Client: My target is a minor tail protein from unclassified Caudoviricetes: MGYTYTDFAGLRVPDENAADDVPADLSFLAEQLDTALVLKATTVADRDSKFYDAPSGVICVVRATPSGTVSGVYIKTGNEGTATWGTLWEPPSALELTQITLNDQFTTRGTPTYDPGVYREPGGIFAQMSGAIVRVDGGQIASSSVIGYLPSGFLPLRPANDFAVAITSSSTYTTSEPKVSLSGDGTITYYGTPTNWVGFDSIRYFLAQS

My starting antibody Fv is: VH: QVQLQESGPGLVKPSETLSLTCTVSGFSVSDDDSHWVRQAPGKGLEWLGVIEFDGDEHYNTPFTSRLTISVDTSKNQFSLKLSSVTAADTAVYYCARQTPFNDFHWGQGTLVTVSS VL: EIVLTQSPDFQSVTPKEKVTITCRASQSVEKRLHWYQQKPDQSPKLLIKHASYLQSGIPSRFSGSGSGTDFTLTINSLEAEDAATYYCQQLYSFPFTFGQGTKLEIK

Predicted complex (target, then binder):
């Protein structure tokens, strides 16, 4: 008796038959809104402390100042009495190259520009390699050569991964396709006709999940 | 045989632009990185800059406002222009080629004197 | 910018003796260091690339070693033709830089 509900959020509204208790109706409306609004914090730490007791499902926008750039949007995944949040959105971060560890017989092709390394793509699912190598002695890179190792935190999801790669095009004609293999322990190995240089720009792979 | 040969005026007046050309034979300028280095009389070597095979340019910090390196692939040449020269720019100027294996091959050098 | 400091600046040496020249970098350049020989009125000549790799046509009495910040050029049994100025060059990062040079003379 005496109430209707809004179409979208289901908020309780007194109708013409409701009792005359404006303070109670206003208090009830305010409590309905308290967990339905998008919450605001200045930092992730501020979010965690201010909304420690908020229920799961609340959304929080983080920005340092009211007019500042949004640094993230989060949803509380934990219940009251936790600081457990999922990320809905964060601004893209700049890609940073993490160098691979080369065996002593190899170096960067045309140093310093083509330093061999790996980027972590946004979302943390994929890595992308870049760069190219030569032998320090000027010789050719033989098939089955262990080039080096992927850095910690960049291991492939699968134990064996093969990728077609660019090599010196002026080598002898061959029907064999040059490839680089990435093993689950991060070992990087070249297979194919002996070549002056090997490029990594074609290599994109699934990262092992922690 | 790969050869690099510097050419240009041996005398340049102060405040004018020093302009040098390196003519390359035995290799294409579009395959390697093209460097300029200079050496003042009785002094050490000073790296000026590079134009890489893909067209990226890098200049030594004191020269970023005065120095331009360019390539003419149709003539197999690369060039240096250094504006607003002073007596401190008097030096032997070398062109040099950096290969993918990081070898450096040098021209014979050309003396440029900056004098009134 | 990476500063390369050579030692000594000058050395007068008796033929057949061993000569050691050092190059110290202000930060690690890994093994991306070249050694050059320059005779009067000539362009620099590459002796050793990547710290230790002797170039074709260079006598085996020349050798290089080092990694990181400390590098050494060694001439085992000096010959009269080795009188020259020697430079190290780093290729680790732009701008490329050279050491100040080491002049060798024959007694």
């Amino acid at each position: 008796m005496g109430y209707t509900y809004t179409d979208f959020a289901g908020l309780r509204v007194p109708d013409e038959n409701a009792a005359d208790d404006v303070p109670a109706d206003l208090s009830f409306l305010a409590e309905q809104l308290d967990t339905a609004l998008v919450l605001k914090a200045t930092t992730v730490a501020d979010r965690d402390s201010k909304f420690y007791d908020a229920p799961s499902g609340v959304i929080c926008v983080v920005r340092a100042t009211p007019s500042g750039t949004v640094s993230g949007v989060y949803i509380k995944t934990g219940n009251e009495g936790t600081a457990t949040w999922g990320t809905l959105w964060e601004p893209p971060s700049a890609l940073e190259l993490t160098q691979i560890t080369l065996n002593d017989q190899f170096t960067t092709r045309g140093t310093p520009t083509y330093d061999p390394g790996v980027y972590r793509e946004p979302g943390g699912i994929f890595a992308q390699m870049s760069g190219a190598i030569v032998r320090v002695d000027g010789g050719q890179i033989a098939s089955s050569s262990v080039i080096g190792y992927l850095p910690s935190g960049f291991l492939p999801l699968r134990p064996a991964n093969d990728f077609a790669v660019a090599i010196t095009s002026s080598s002898t004609y061959t029907t064999s396709e040059p490839k680089v293999s990435l093993s689950g322990d991060g070992t990087i190995t070249y297979y194919g006709t002996p070549t002056n240089w090997v490029g990594f720009d074609s290599i994109r792979y699934f990262l092992a999940q922690s | 045989q790969v050869q690099l040969q510097e050419s240009g005026p041996g005398l340049v007046k102060p405040s004018e632009t020093l302009s040098l050309t390196c003519t390359v034979s035995g290799f294409s300028v579009s395959d390697d990185d093209s460097h300029w280095v200079r050496q003042a009389p009785g002094k050490g070597l000073e790296w000026l800059g590079v134009i890489e095979f893909d067209g990226d340019e890098h200049y030594n910090t004191p020269f970023t406002s005065r120095l331009t390196i360019s390539v003419d692939t149709s003539k197999n040449q690369f060039s240096l222009k250094l504006s607003s020269v002073t007596a401190a720019d008097t030096a032997v100027y070398y062109c040099a080629r950096q290969t993918p294996f990081n070898d450096f091959h040098w021209g014979q050098g050309t003396l440029v004197t900056v004098s009134s | 910018e990476i500063v390369l400091t050579q030692s000594p600046d000058f050395q007068s040496v008796t033929p057949k003796e061993k000569v050691t020249i050092t190059c110290r970098a202000s930060q690690s350049v890994e093994k991306r260091l070249h050694w050059y020989q320059q005779k009067p009125d000539q362009s620099p000549k590459l002796l050793i690339k990547h710290a230790s790799y002797l170039q074709s046509g260079i006598p085996s009495r020349f050798s290089g070693s080092g990694s990181g910040t400390d590098f050494t050029l060694t001439i085992n049994s000096l010959e009269a033709e080795d009188a020259a100025t020697y430079y190290c060059q780093q290729l680790y990062s732009f701008p490329f830089t050279f050491g100040q040079g080491t002049k060798l003379e024959i007694k």

Consultant: All structures and binding effects here are a model's predictions, plausible guesses rather than measurements.

Client: I number each chain sequentially, marking the antibody's heavy and light chains H: and L: and leaving target residues unprefixed. The first round is R to I at position L:32, where arginine hydrogen-bonds to T111 and forms a salt bridge with D115. Does that give the target a stronger partner?

Consultant: No, a far weaker one is predicted, so the start remains the running best. The variant cannot be placed reliably on the target, but isoleucine can supply neither polar interaction, which probably explains the loss.

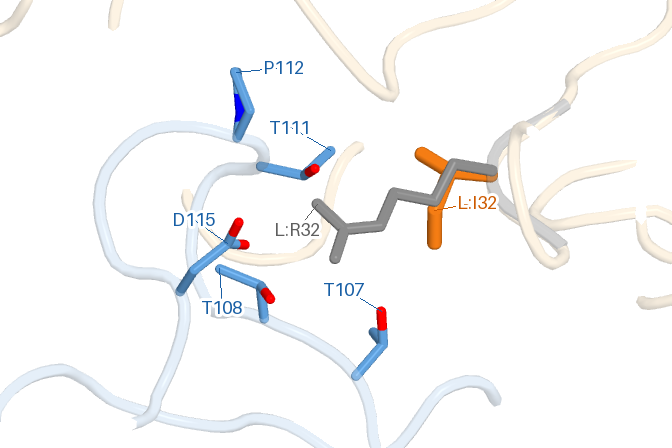
R to I at position L:32, overlaid on the earlier pose, with the old side chain gray, the new one orange and target residues, including T111 and D115, blue. The close-ups each come from a single predicted structure, whose polar contacts are dashed; a bond that most other predictions lack is treated as absent in the text.

Client: L:Y53 rests against V136 and D137. Does Y to F at position L:53 reduce the binder's hold?

Consultant: No, the predicted hold becomes firmer, making this the running best. Phenylalanine touches the same two residues without the hydroxyl, so the contacts don't explain the gain.

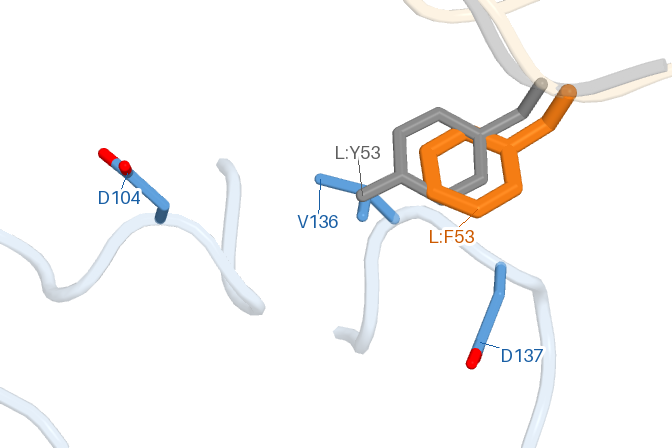
Y to F at position L:53, beside V136 and D137.

Client: H:F101 nestles against V134, G138 and N196. Would I regret ordering F to Y at position H:101?

Consultant: Probably; modelled binding gets worse. Of those contacts, tyrosine keeps only V134, suggesting that its hydroxyl displaces the ring.

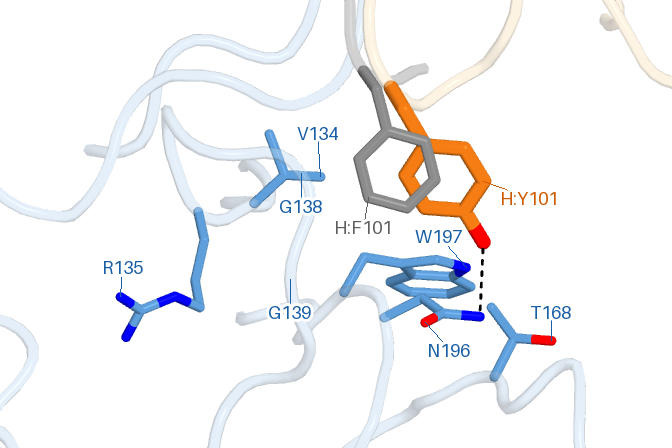
F to Y at position H:101, with V134, G138 and N196.

Client: H:P100 touches R109 and shares a backbone hydrogen bond with G110. Does P to E at position H:100 make a stronger or weaker candidate?

Consultant: Neither; it seems equivalent in the prediction, so proline stays. Glutamate keeps both contacts, adding a salt bridge to R109 and a hydrogen bond to W197, while H:E52 loses touch with Y114. The cost of stripping water from the charges may offset the new bonds.

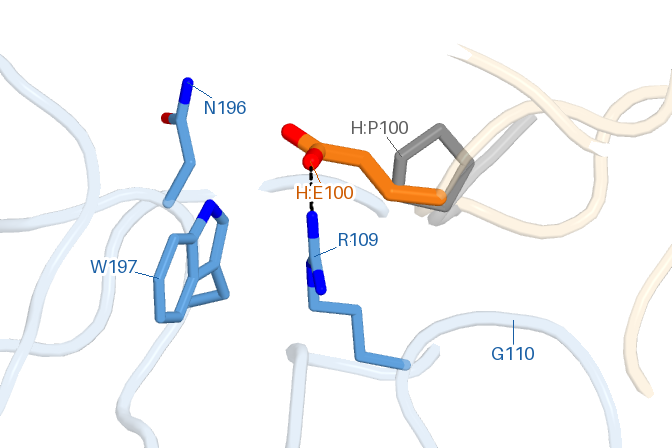
P to E at position H:100, with R109, G110 and W197.

Client: L:F53 lies against V136 and D137. Does F to I at position L:53 hurt binding?

Consultant: Yes, predicted binding suffers badly. Isoleucine reaches only V136, and contacts between L:H50 and V136 and between H:D33 and T111 disappear. A broad ring probably covers this loop better than a short, branched side chain.

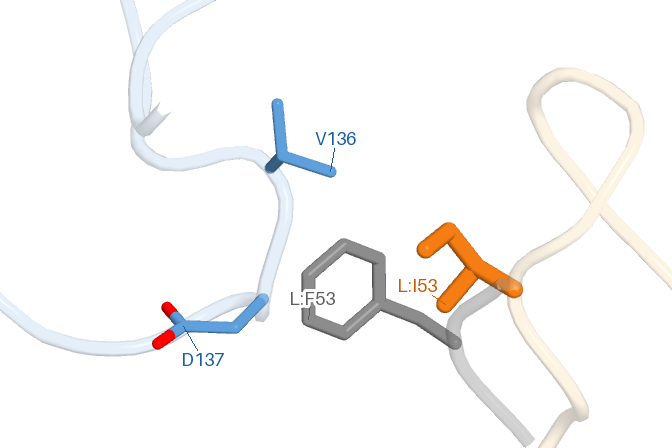
F to I at position L:53, beside V136 and D137.

Client: H:D33 touches T111. Does D to N at position H:33 weaken or strengthen the grip?

Consultant: It strengthens the computed grip and becomes the running best. Asparagine only grazes G110, but H:Q98 and H:N102 gain hydrogen bonds to the T111 backbone, while H:E52 and H:H58 lose contacts. Removing the charge may let the heavy chain's third loop settle against the target.

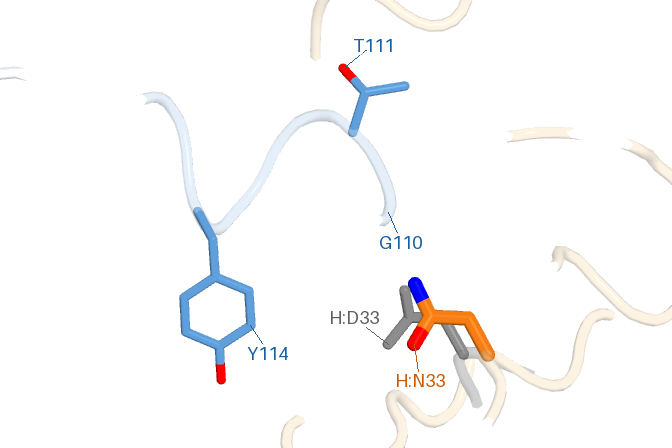
D to N at position H:33, near G110 and T111.

Client: H:F101 still meets V134, G138 and N196. Does F to H at position H:101 give the target a stronger partner?

Consultant: No, a much weaker one is expected. Histidine keeps all three contacts and even hydrogen-bonds to the G139 backbone. The contacts alone don't account for the drop; perhaps a smaller, more polar ring gains less from burial here.

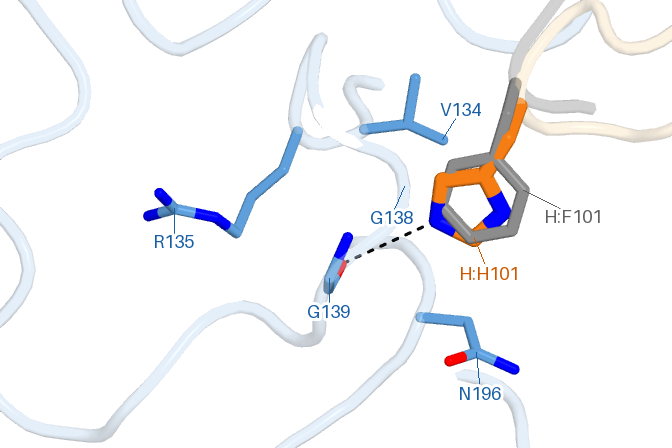
F to H at position H:101, with V134, G138, G139 and N196.

Client: With H:N33 now in place, does F to Y at position H:101, against those same three residues, reduce the hold?

Consultant: Yes, the predicted hold is again reduced. Tyrosine keeps V134 and G138 but misses N196, and H:F53 parts from R109. The hydroxyl seems poorly accommodated in either background.

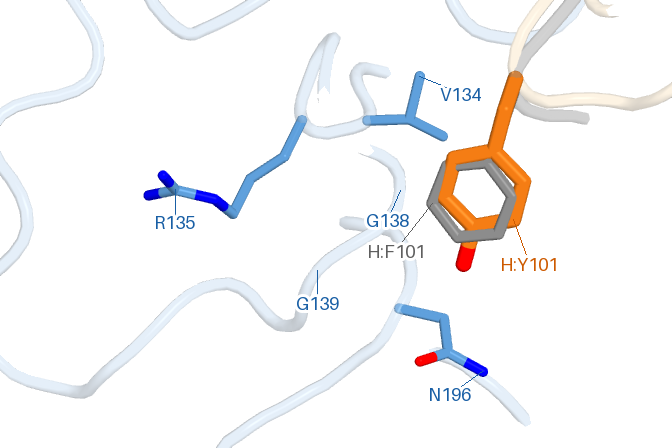
F to Y at position H:101, near V134, G138 and N196.

Client: In the running best, L:F53 touches only V136. Is F to W at position L:53 something I'd regret ordering?

Consultant: Not really; computed binding is about unchanged, so phenylalanine stays. Tryptophan reaches D137 as well, but the extra ring area apparently adds little.

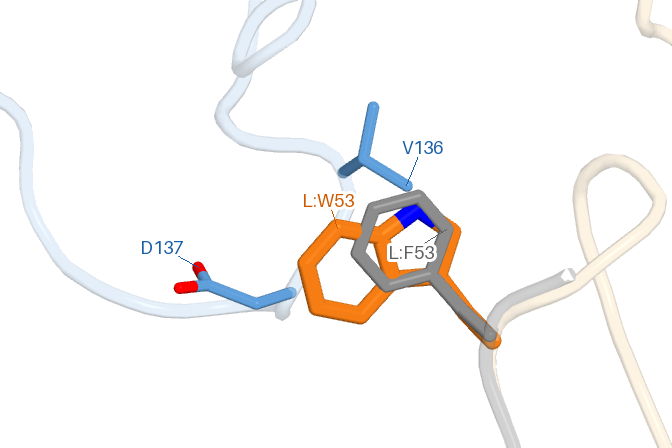
F to W at position L:53, beside V136 and D137.

Client: F to K at position H:101 replaces the ring lying against V134, G138 and N196. Is that a stronger or weaker candidate?

Consultant: Far weaker, the prediction suggests. Lysine hydrogen-bonds to N196 and the G138 backbone but loses V134. Those bonds probably cannot repay putting a charge where a hydrophobic ring fits.

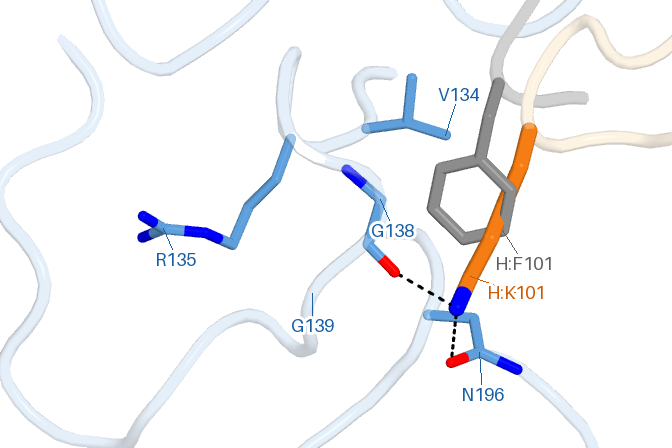
F to K at position H:101, with V134, G138 and N196.

Client: This round pairs P to E at position H:100 with F to Y at position L:53. The proline currently makes just its backbone bond to G110, and the phenylalanine touches V136. Does the pair hurt binding?

Consultant: No, it is predicted to help, and both changes enter the running best. Glutamate keeps the G110 bond and forms a salt bridge with R109, while tyrosine touches V136 and D137. Charge pairing and wider coverage may both contribute. Neither residue is favored individually in earlier backgrounds, so neither gets sole credit.

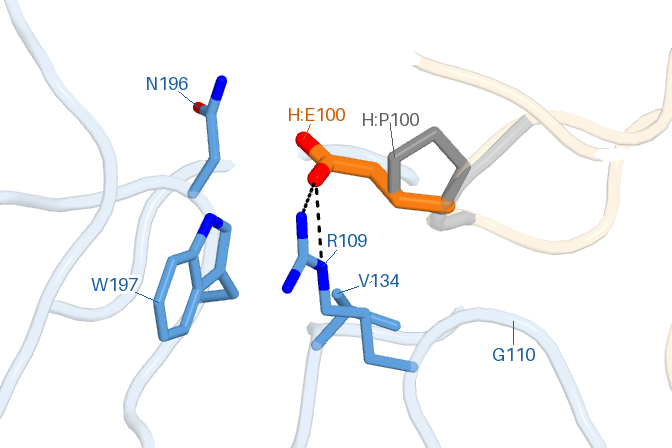
P to E at position H:100, with R109 and G110.

Client: L:H50 sits against V136. Does H to Y at position L:50 weaken or strengthen the grip?

Consultant: It weakens the modelled grip. Tyrosine touches both T107 and V136, but L:K49 loses its hydrogen bond to the V136 backbone and L:Y53 loses D137. The larger ring may crowd its neighbors.

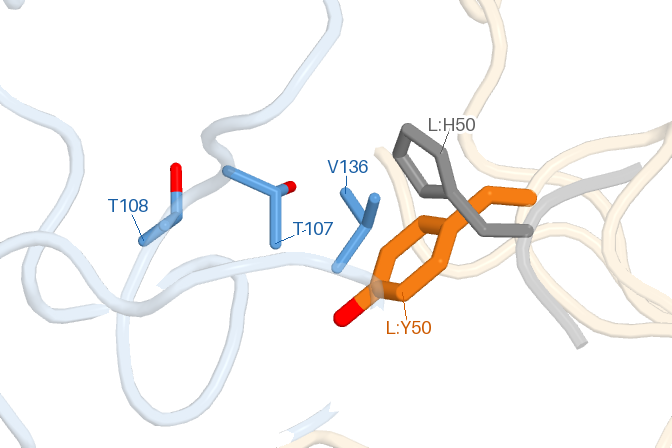
H to Y at position L:50, near T107 and V136.

Client: H:F53 leans on Y114, while H:N102 touches T111 and hydrogen-bonds to the backbones of T108, G110 and T111. Do F to V at position H:53 and N to S at position H:102 together make a stronger partner?

Consultant: No, the prediction is a far weaker one. Valine still touches Y114, though H:D54 loses its bond there, and serine keeps only the T111 bond. New bonds elsewhere don't compensate. Serine may be too short to span the loop, but the two changes' effects cannot be separated.

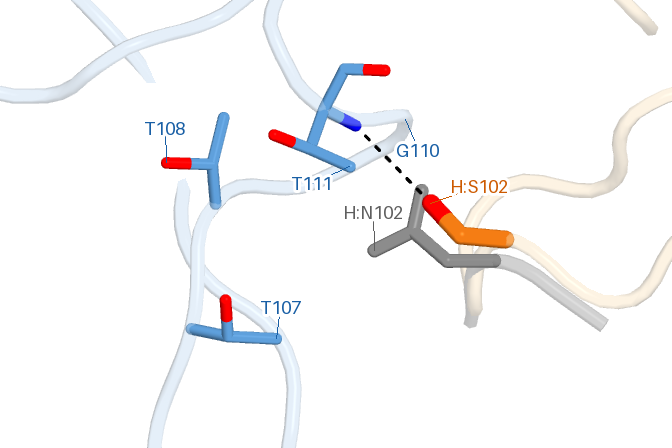
N to S at position H:102, with T108, G110 and T111.

Client: H:E100 engages R109 and G110, and H:F101 meets V134, G138 and N196. Do E to P at position H:100 and F to K at position H:101 reduce the hold?

Consultant: Yes, the expected hold falls sharply. The R109 salt bridge goes, and lysine again bonds to G138 and N196 while losing V134. Given its poor showing alone, lysine is the likely main cause.

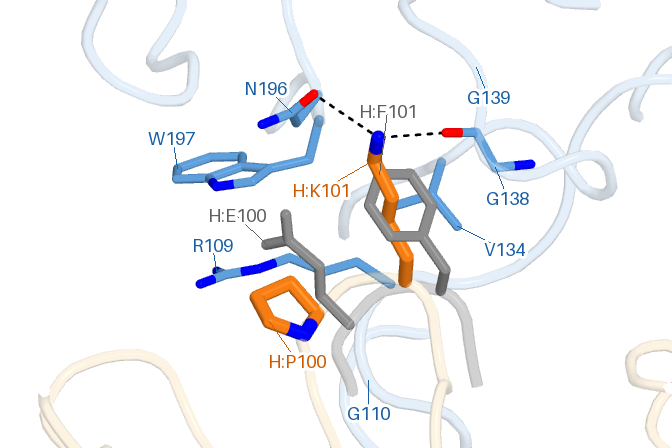
E to P at position H:100 and F to K at position H:101, with R109, V134, G138 and N196.

Client: Which design is best overall?

Consultant: The one differing from the start by D to N at position H:33 and P to E at position H:100, with L:53 back to tyrosine. It is predicted to bind far better than the start, with a confidently modelled interface: VH: QVQLQESGPGLVKPSETLSLTCTVSGFSVSDDNSHWVRQAPGKGLEWLGVIEFDGDEHYNTPFTSRLTISVDTSKNQFSLKLSSVTAADTAVYYCARQTEFNDFHWGQGTLVTVSS VL: EIVLTQSPDFQSVTPKEKVTITCRASQSVEKRLHWYQQKPDQSPKLLIKHASYLQSGIPSRFSGSGSGTDFTLTINSLEAEDAATYYCQQLYSFPFTFGQGTKLEIK

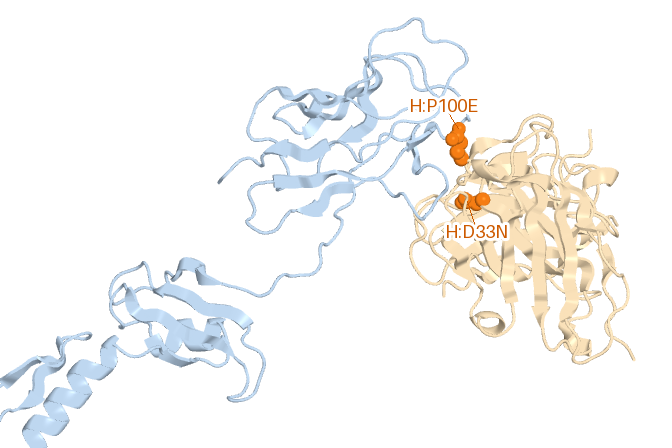
The whole final complex, with the target pale blue, the binder pale orange and side chains differing from the start as orange spheres.

Client: What does this target want from a binder?

Consultant: The predictions favor polar partners along T108 to D115: H:Q98 and H:N102 bonding to the backbone, L:R32 pairing with D115, and neutral asparagine rather than aspartate at H:33. H:E100 pairs with R109, though a gain appears only alongside H:N33 and L:Y53. H:F53 covers Y114, while L:F94 and L:F96, never varied, cover P112.

Around V134 to G138, they favor rings: phenylalanine at H:101, an aromatic at L:53, and histidine over tyrosine at L:50. They argue against isoleucine at L:32 or L:53, shrinking H:53 and H:102 together, and polar or charged replacements at H:101, even those that add hydrogen bonds.